Client: What does the starting design look like, and how does it sit?

The target, a peptidase M50 domain-containing protein from Edaphobacter paludis: MQLQEAVIFGIAAMALHEMGHVAAARALKVKVHQVGINWKGPYIRRACGTTTQNLAITLAGPGMNLWLAFMFYRVSPNFALSNLLIGVINLLPIPASDGSRVLQLMRKLISLSDGTVATTATPITGGAEVK

The starting nanobody: QVQLVESGGGLVQAGGSLRLSCAASGSIDDFDAVGWYRQAPGKQRELVAVIDYDGSTKYADSVEGRSTISSDNAKNTVYLQLSSLKPEDTAVYYCNAKLGISSNGPEPEEYWGQGTQVTVSS

Computed backbone of the complex, before any changes:
Amino acid sequence: MQLQEAVIFGIAAMALHEMGHVAAARALKVKVHQVGINWKGPYIRRACGTTTQNLAITLAGPGMNLWLAFMFYRVSPNFALSNLLIGVINLLPIPASDGSRVLQLMRKLISLSDGTVATTATPITGGAEVK
Amino acid sequence: QVQLVESGGGLVQAGGSLRLSCAASGSIDDFDAVGWYRQAPGKQRELVAVIDYDGSTKYADSVEGRSTISSDNAKNTVYLQLSSLKPEDTAVYYCNAKLGISSNGPEPEEYWGQGTQVTVSS
Repeated sequence: MQLQEAVIFGIAAMALHEMGHVAAARALKVKVHQVGINWKGPYIRRACGTTTQNLAITLAGPGMNLWLAFMFYRVSPNFALSNLLIGVINLLPIPASDGSRVLQLMRKLISLSDGTVATTATPITGGAEVK
Repeated sequence: QVQLVESGGGLVQAGGSLRLSCAASGSIDDFDAVGWYRQAPGKQRELVAVIDYDGSTKYADSVEGRSTISSDNAKNTVYLQLSSLKPEDTAVYYCNAKLGISSNGPEPEEYWGQGTQVTVSS
């Protein structure tokens, strides 16, 4: 794969990744505040939904990439590879990744279904945060 | 870590007005929503007013027409103006902020202030 092709497909895969987040947020009627680029790359800022909504929207970024990798692996192997890499990297449990957020949200969902989370969130002050 | 500091509470006669302030330690441009809640003795905490990222506002029925929530982004402060105050408005008023989610940022948290007492005498 030539360097120019890798850069183009990488940028495309990252843009499509963010469009996955936007599409899911809009489908779930979760407001998208901003789409932009910062020093970490392209991003969206959105409203905080329910735990289930946040999980679905977070998965939709890498989900878009993995879907494109599957659909294009025979037709455009280099595009499929670029999407596979972007999708997999974003599912890794590294700080600020979609994968890290998925893990946090899954833990929260499991705790809510077991009825165990509320007892750890009792604040000392009337305005204390839930952790 | 965001810190919220409420001010502007106090004792006021029925029919009077107060302006509550919620000063944030970070930029309020990062907040998805900032809201005011209140809790009267022996009652559950209830929403009073909320302002979201795009300036849209929502009010509880009990204060609609008597309250205005607004923001001053330059001062990182959200205001709640209460007018035509009633003894039923007596409560501790809390500021609440929810950060928006960035797709390449940390999980957002909900933050609460310490509260400011509003007492309305008849």

Consultant: All structures and outcomes here are inferred by computation, not measured. Numbering runs sequentially along each chain, without antibody conventions.

The binder's CDR3 pairs with a target strand, backbone to backbone: I101 with target R46, and S103 with target I44. S103 also hydrogen-bonds to target E18 and rests against H21, while binder N104 hydrogen-bonds to target N38 and K40. In CDR1 and CDR2, D32 and Y53 meet target H33, and D54 forms a salt bridge with target K31. Each trial is compared with the incumbent, the best design so far.

Client: Would N104V, in CDR3, be a stronger or weaker candidate?

Consultant: Weaker, by prediction. Asparagine hydrogen-bonds to target N38 and lies against K40 and Y43. Valine's branched, nonpolar side chain cannot make that bond, which may explain why no reliable pose emerges.

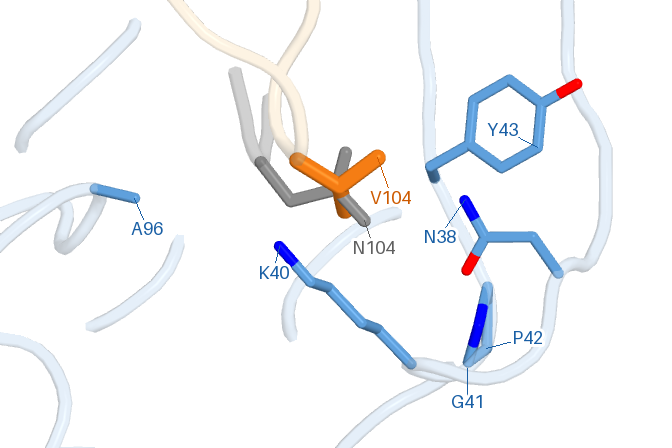
N104V near target N38, K40 and Y43, with the old side chain gray, the new orange and target residues blue. These views use one predicted model apiece and draw its polar contacts as dashes; the description keeps to bonds found in a majority of the models.

Client: Evaluate Y111F, in CDR3: better, worse or equivalent?

Consultant: Predicted equivalent. The pose moves, but neither ring contacts the target consistently, so the hydroxyl seems dispensable. Y111 stays.

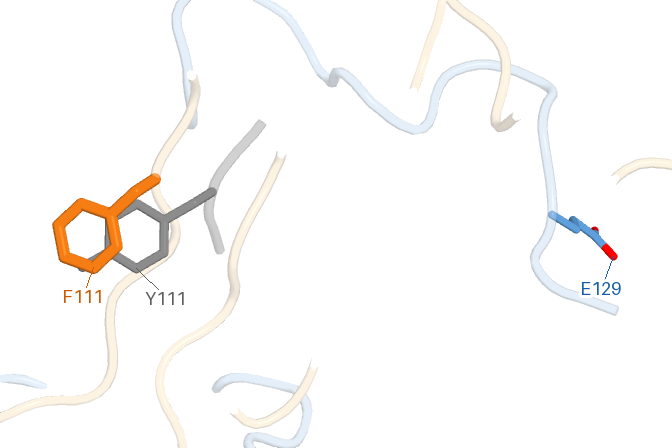
Y111F with target E129.

Client: Can I order N104Q without worrying about losing binding?

Consultant: Yes, predicted binding holds steady. In a shifted pose, glutamine keeps the bond to target N38 and the packing on K40 and Y43, trading the backbone bond to K40 for a bond to G41's backbone. Either amide apparently serves. The incumbent stands.

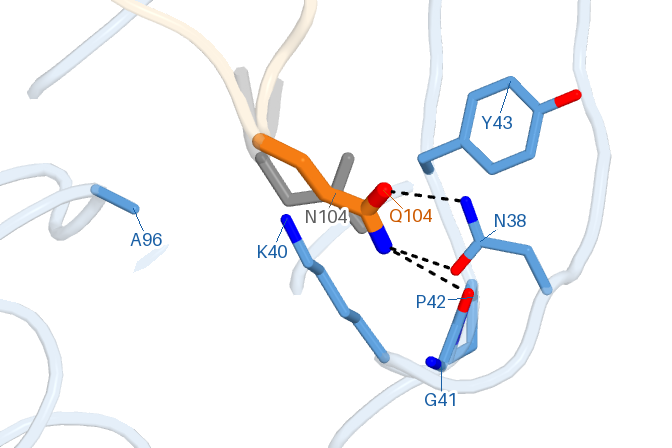
N104Q with target N38, K40, G41 and Y43.

Client: Is D32S, in CDR1, stronger or weaker?

Consultant: Neither; it is modelled as equivalent. Aspartate bonds to target H33 and packs against A47, whereas serine only grazes C48. The binder resettles, and new framework bonds to the target's backbone at T122 and P123 may compensate. D32 stays.

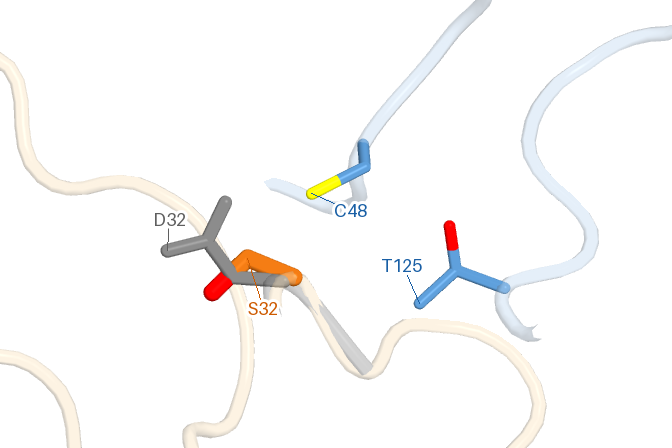
D32S near target C48 and T125, with the old binder laid onto the new pose.

Client: How do you rate Y53I in CDR2 with S103G in CDR3?

Consultant: A worse binder, as predicted, with no dependable pose. Isoleucine removes the ring lying on target H33, and glycine removes the hydroxyl bonded to target E18. Either loss could be responsible.

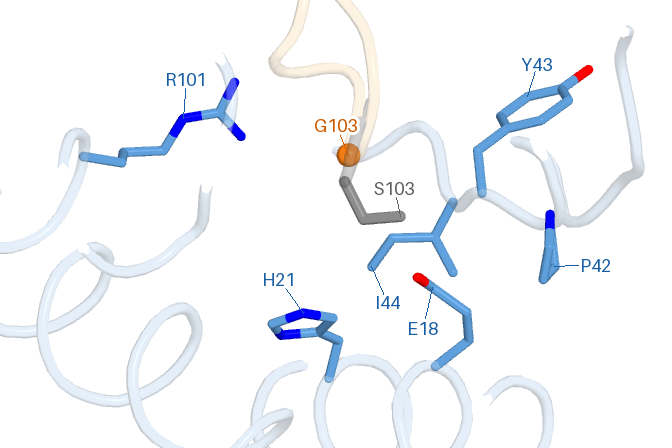
S103G with target E18, H21 and I44.

Client: Can I order S102Y, in CDR3, without losing binding?

Consultant: Yes, binding is predicted to improve. Serine offers only a backbone bond to target R101. Tyrosine keeps it and, as the pose adjusts, lays its ring against target Y43 and R45, plausibly covering strand surface that serine cannot reach. This becomes the incumbent.

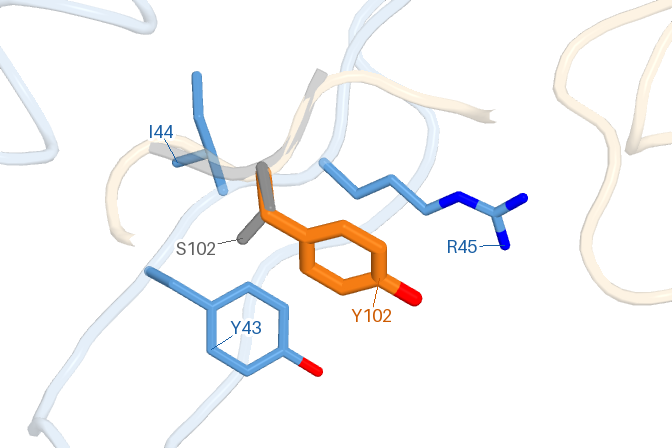
S102Y with target Y43, I44 and R45.

Client: Would D29Y in CDR1, Y53H and S103R together be stronger or weaker?

Consultant: Weaker, the prediction suggests, and no convincing pose forms. D29 only brushes target R45, but Y53 packs on target H33 and R45, and S103 fits against target E18, H21 and I44. Arginine may be too bulky there, though the replacements cannot be separated.

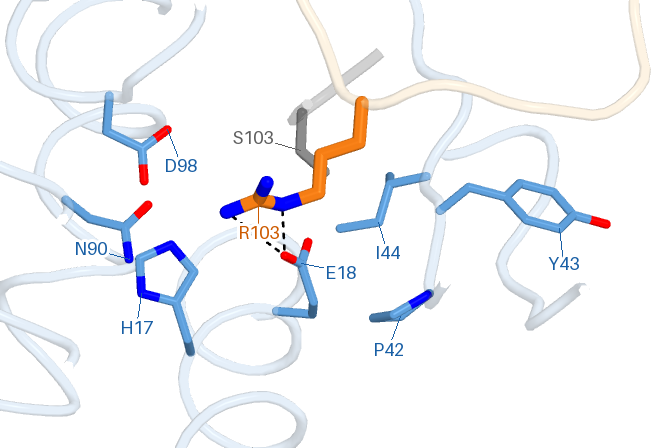
S103R with target H17, E18, I44 and D98.

Client: Evaluate I101L, in CDR3.

Consultant: A better binder, by prediction. Leucine keeps the backbone pairing with target R46 and the packing on R46 and C48, and also reaches the target's R101. Branching farther from the backbone probably suits this space. The incumbent takes L101.

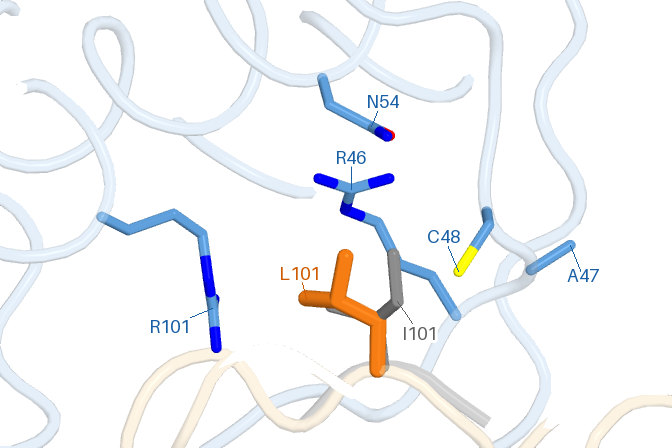
I101L with target R46, C48, N54 and R101.

Client: Can I safely order D30N in CDR1, V50D in CDR2 and E110M in CDR3 together?

Consultant: No, predicted binding drops. Binder position 30 keeps its backbone bond to target R45, position 50 still has no lasting contact, and methionine merely skims target A128 to V130 in a shifted pose. The contacts don't explain the drop. A charge replacing V50 might disturb the nanobody itself.

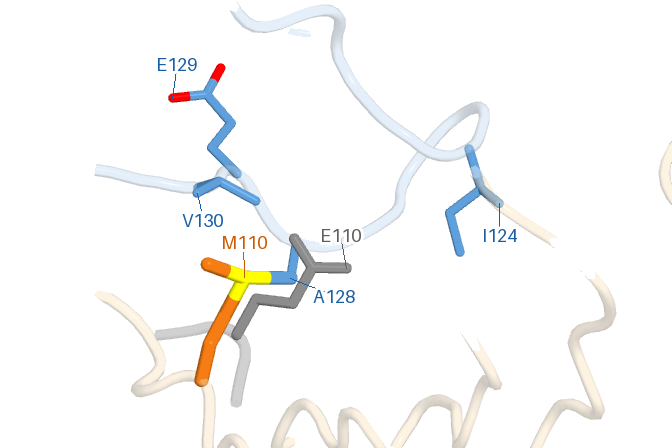
E110M with target I124, A128, E129 and V130.

Client: Are L99M, P106G and E107G together, all in CDR3, stronger or weaker?

Consultant: Stronger, as modelled, and all are carried forward. Methionine brushes target R46 as well as C48. The glycines give up P106's backbone bond and E107's salt bridge, both to target R101. The pose changes, and binder E109 and E110 gain salt bridges to target K108. A more flexible loop may allow this, but no single replacement can take credit.

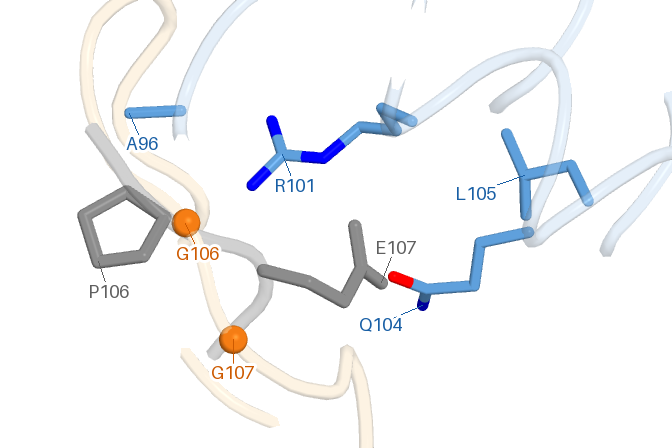
E107G and P106G with target A96, R101, Q104 and L105.

Client: Evaluate D52S in CDR2 with G107R.

Consultant: A far better binder, by prediction, and the new incumbent. Neither residue at 52 holds a contact, and position 107 goes from grazing target R101 and Q104 to grazing Y43. The benefit looks indirect: the binder repositions, with D32 packing on target H33 and Y53 on target K31 and A47. The pair also removes negative charge and adds positive charge, but which replacement matters is unresolved.

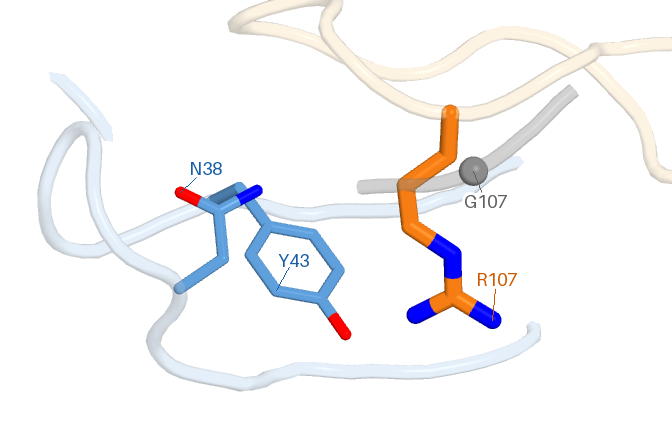
G107R near target N38 and Y43, with the old binder laid onto the new pose.

Client: Can I order Y102H without losing binding?

Consultant: No, predicted binding falls sharply. Histidine retains tyrosine's contacts with target Y43, R45 and R101, so these alone don't explain it. However, the pose moves, and binder D30 and M99 lose their backbone bonds to target R45. The smaller, more polar ring may support that arrangement less well.

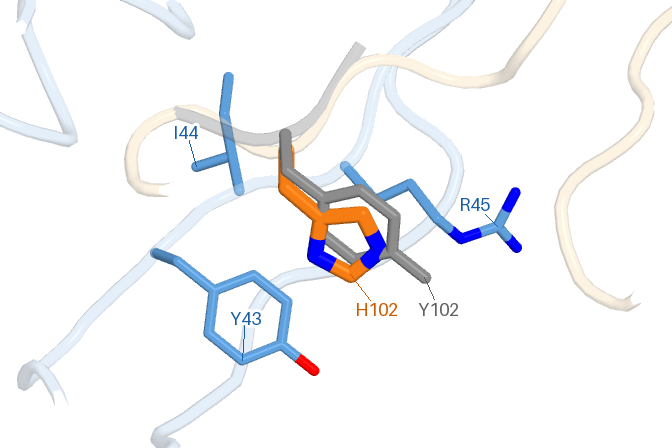
Y102H with target Y43, I44 and R45.

Client: Would Y53R be stronger or weaker?

Consultant: Much weaker, as modelled. Tyrosine rests on target K31, H33 and A47. Arginine abandons these and puts positive charge near target R45, which loses its bonds to binder D30 and M99 as the pose shifts. Repulsion and lost ring packing are both plausible causes.

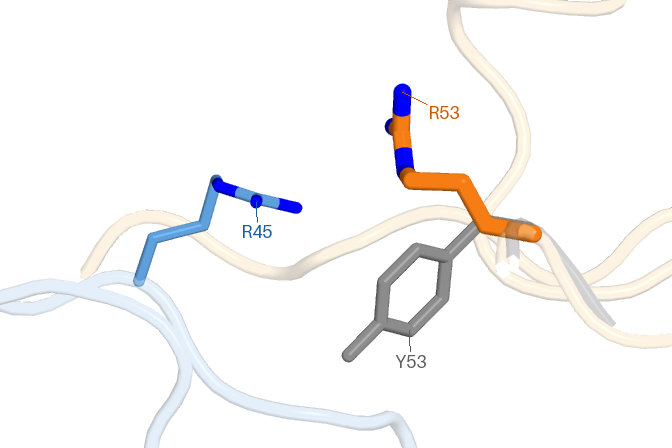
Y53R near target R45, with the old binder laid onto the new pose.

Client: Evaluate M99L, L101Y and G105S together, in CDR3.

Consultant: Predicted to be a far worse binder. Tyrosine keeps leucine's contacts and adds a hydrogen bond to target N54, while S105 gains a backbone bond to target R101. But L99 loses methionine's packing and backbone bond at target R45, and binder D30, D32 and Y53 shed contacts too. New hydrogen bonds apparently cannot offset the displaced pose, whichever replacement causes it.

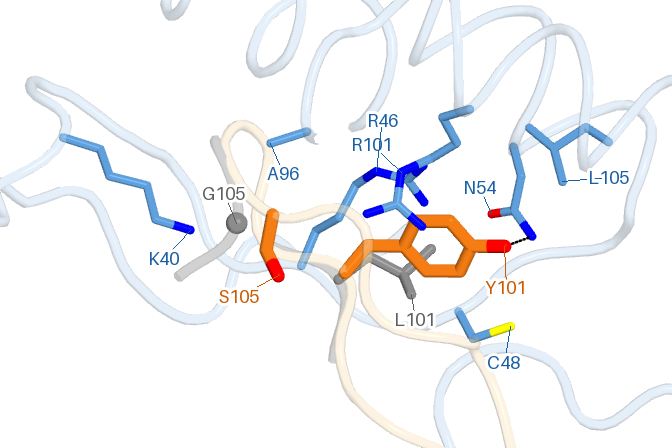
L101Y and G105S with target K40, R46, N54 and R101.

Client: Can I order L101F on its own without losing binding?

Consultant: No, expect a large drop. Phenylalanine preserves the backbone pairing and the packing on target R46, C48 and N54, but loses target R101. The binder shifts, and its D32 no longer packs on target H33. A rigid ring probably fits this space poorly.

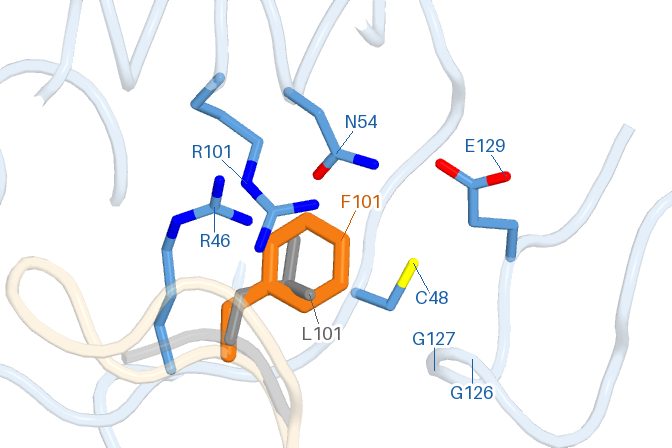
L101F with target R46, C48, N54 and R101.

Client: Is S103T with N104D stronger or weaker?

Consultant: Far weaker, by prediction, with no trustworthy pose. Threonine adds a methyl where serine nestles against target E18, H21 and I44. Aspartate lacks the amide hydrogens that N104 probably donates to the target's G41 and P42 backbone. Either small change could account for it.

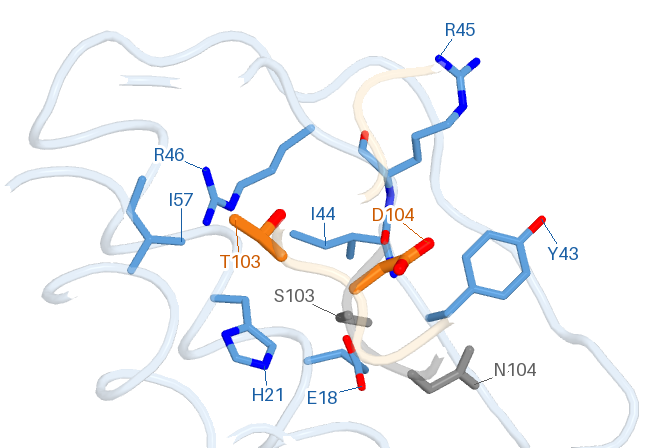
N104D and S103T near target E18, H21, Y43 and I44, with the variant laid onto the earlier design's pose.

Client: Evaluate L101I, G106N and E109D together, in CDR3.

Consultant: A far worse binder, as computed. Isoleucine loses leucine's packing on target N54 and R101. The shorter D109 gives up glutamate's salt bridge to target R101 and lies against C48. N106 settles on target A96, where glycine only brushed K40. Losing hold of target R101 is a plausible cause, though no replacement is isolated here.

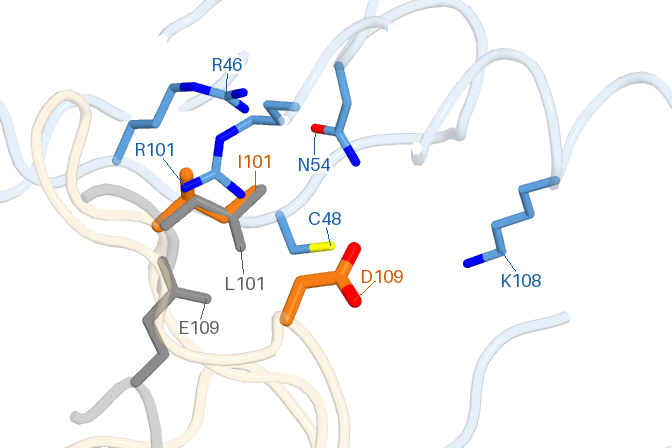
L101I and E109D with target R46, C48, N54 and R101.

Client: Which design is best overall?

Consultant: The incumbent carrying D52S, L99M, I101L, S102Y, P106G and E107R. It is predicted to bind far better than the start, with a confidently modelled interface.

Its sequence: QVQLVESGGGLVQAGGSLRLSCAASGSIDDFDAVGWYRQAPGKQRELVAVISYDGSTKYADSVEGRSTISSDNAKNTVYLQLSSLKPEDTAVYYCNAKMGLYSNGGRPEEYWGQGTQVTVSS

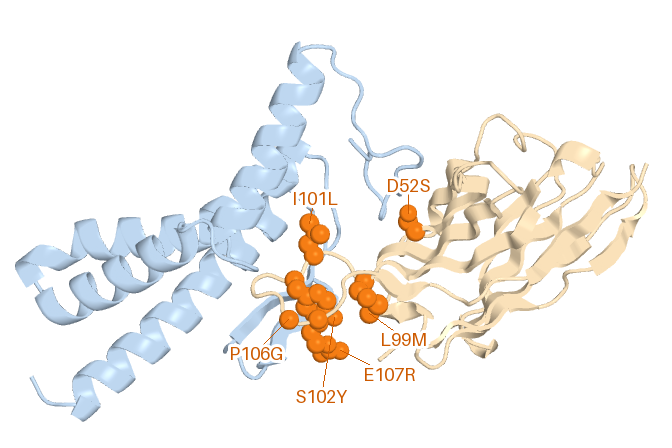
The final complex, with the target pale blue, the binder pale orange and side chains differing from the start as orange spheres.

Client: So what does this target want from a binder?

Consultant: The predictions favor a CDR3 paired backbone to backbone with target I44 and R46. On the binder, they prefer leucine at 101, reaching target N54 and R101, over isoleucine or phenylalanine. They prefer tyrosine at 102, against target Y43 and R45, over serine or histidine. Position 104 appears to need an amide for target N38. Serine at 103, bonded to target E18, looks worth keeping, although it is only ever replaced alongside other residues.

Around that core, the favored design has Y53 on target K31, H33 and A47, D30 and M99 bonded through their backbones to target R45, and E109 paired with target R101. The predictions argue against arginine at 53, valine at 104, and replacements that keep their local contacts but loosen the binder's hold on target R45.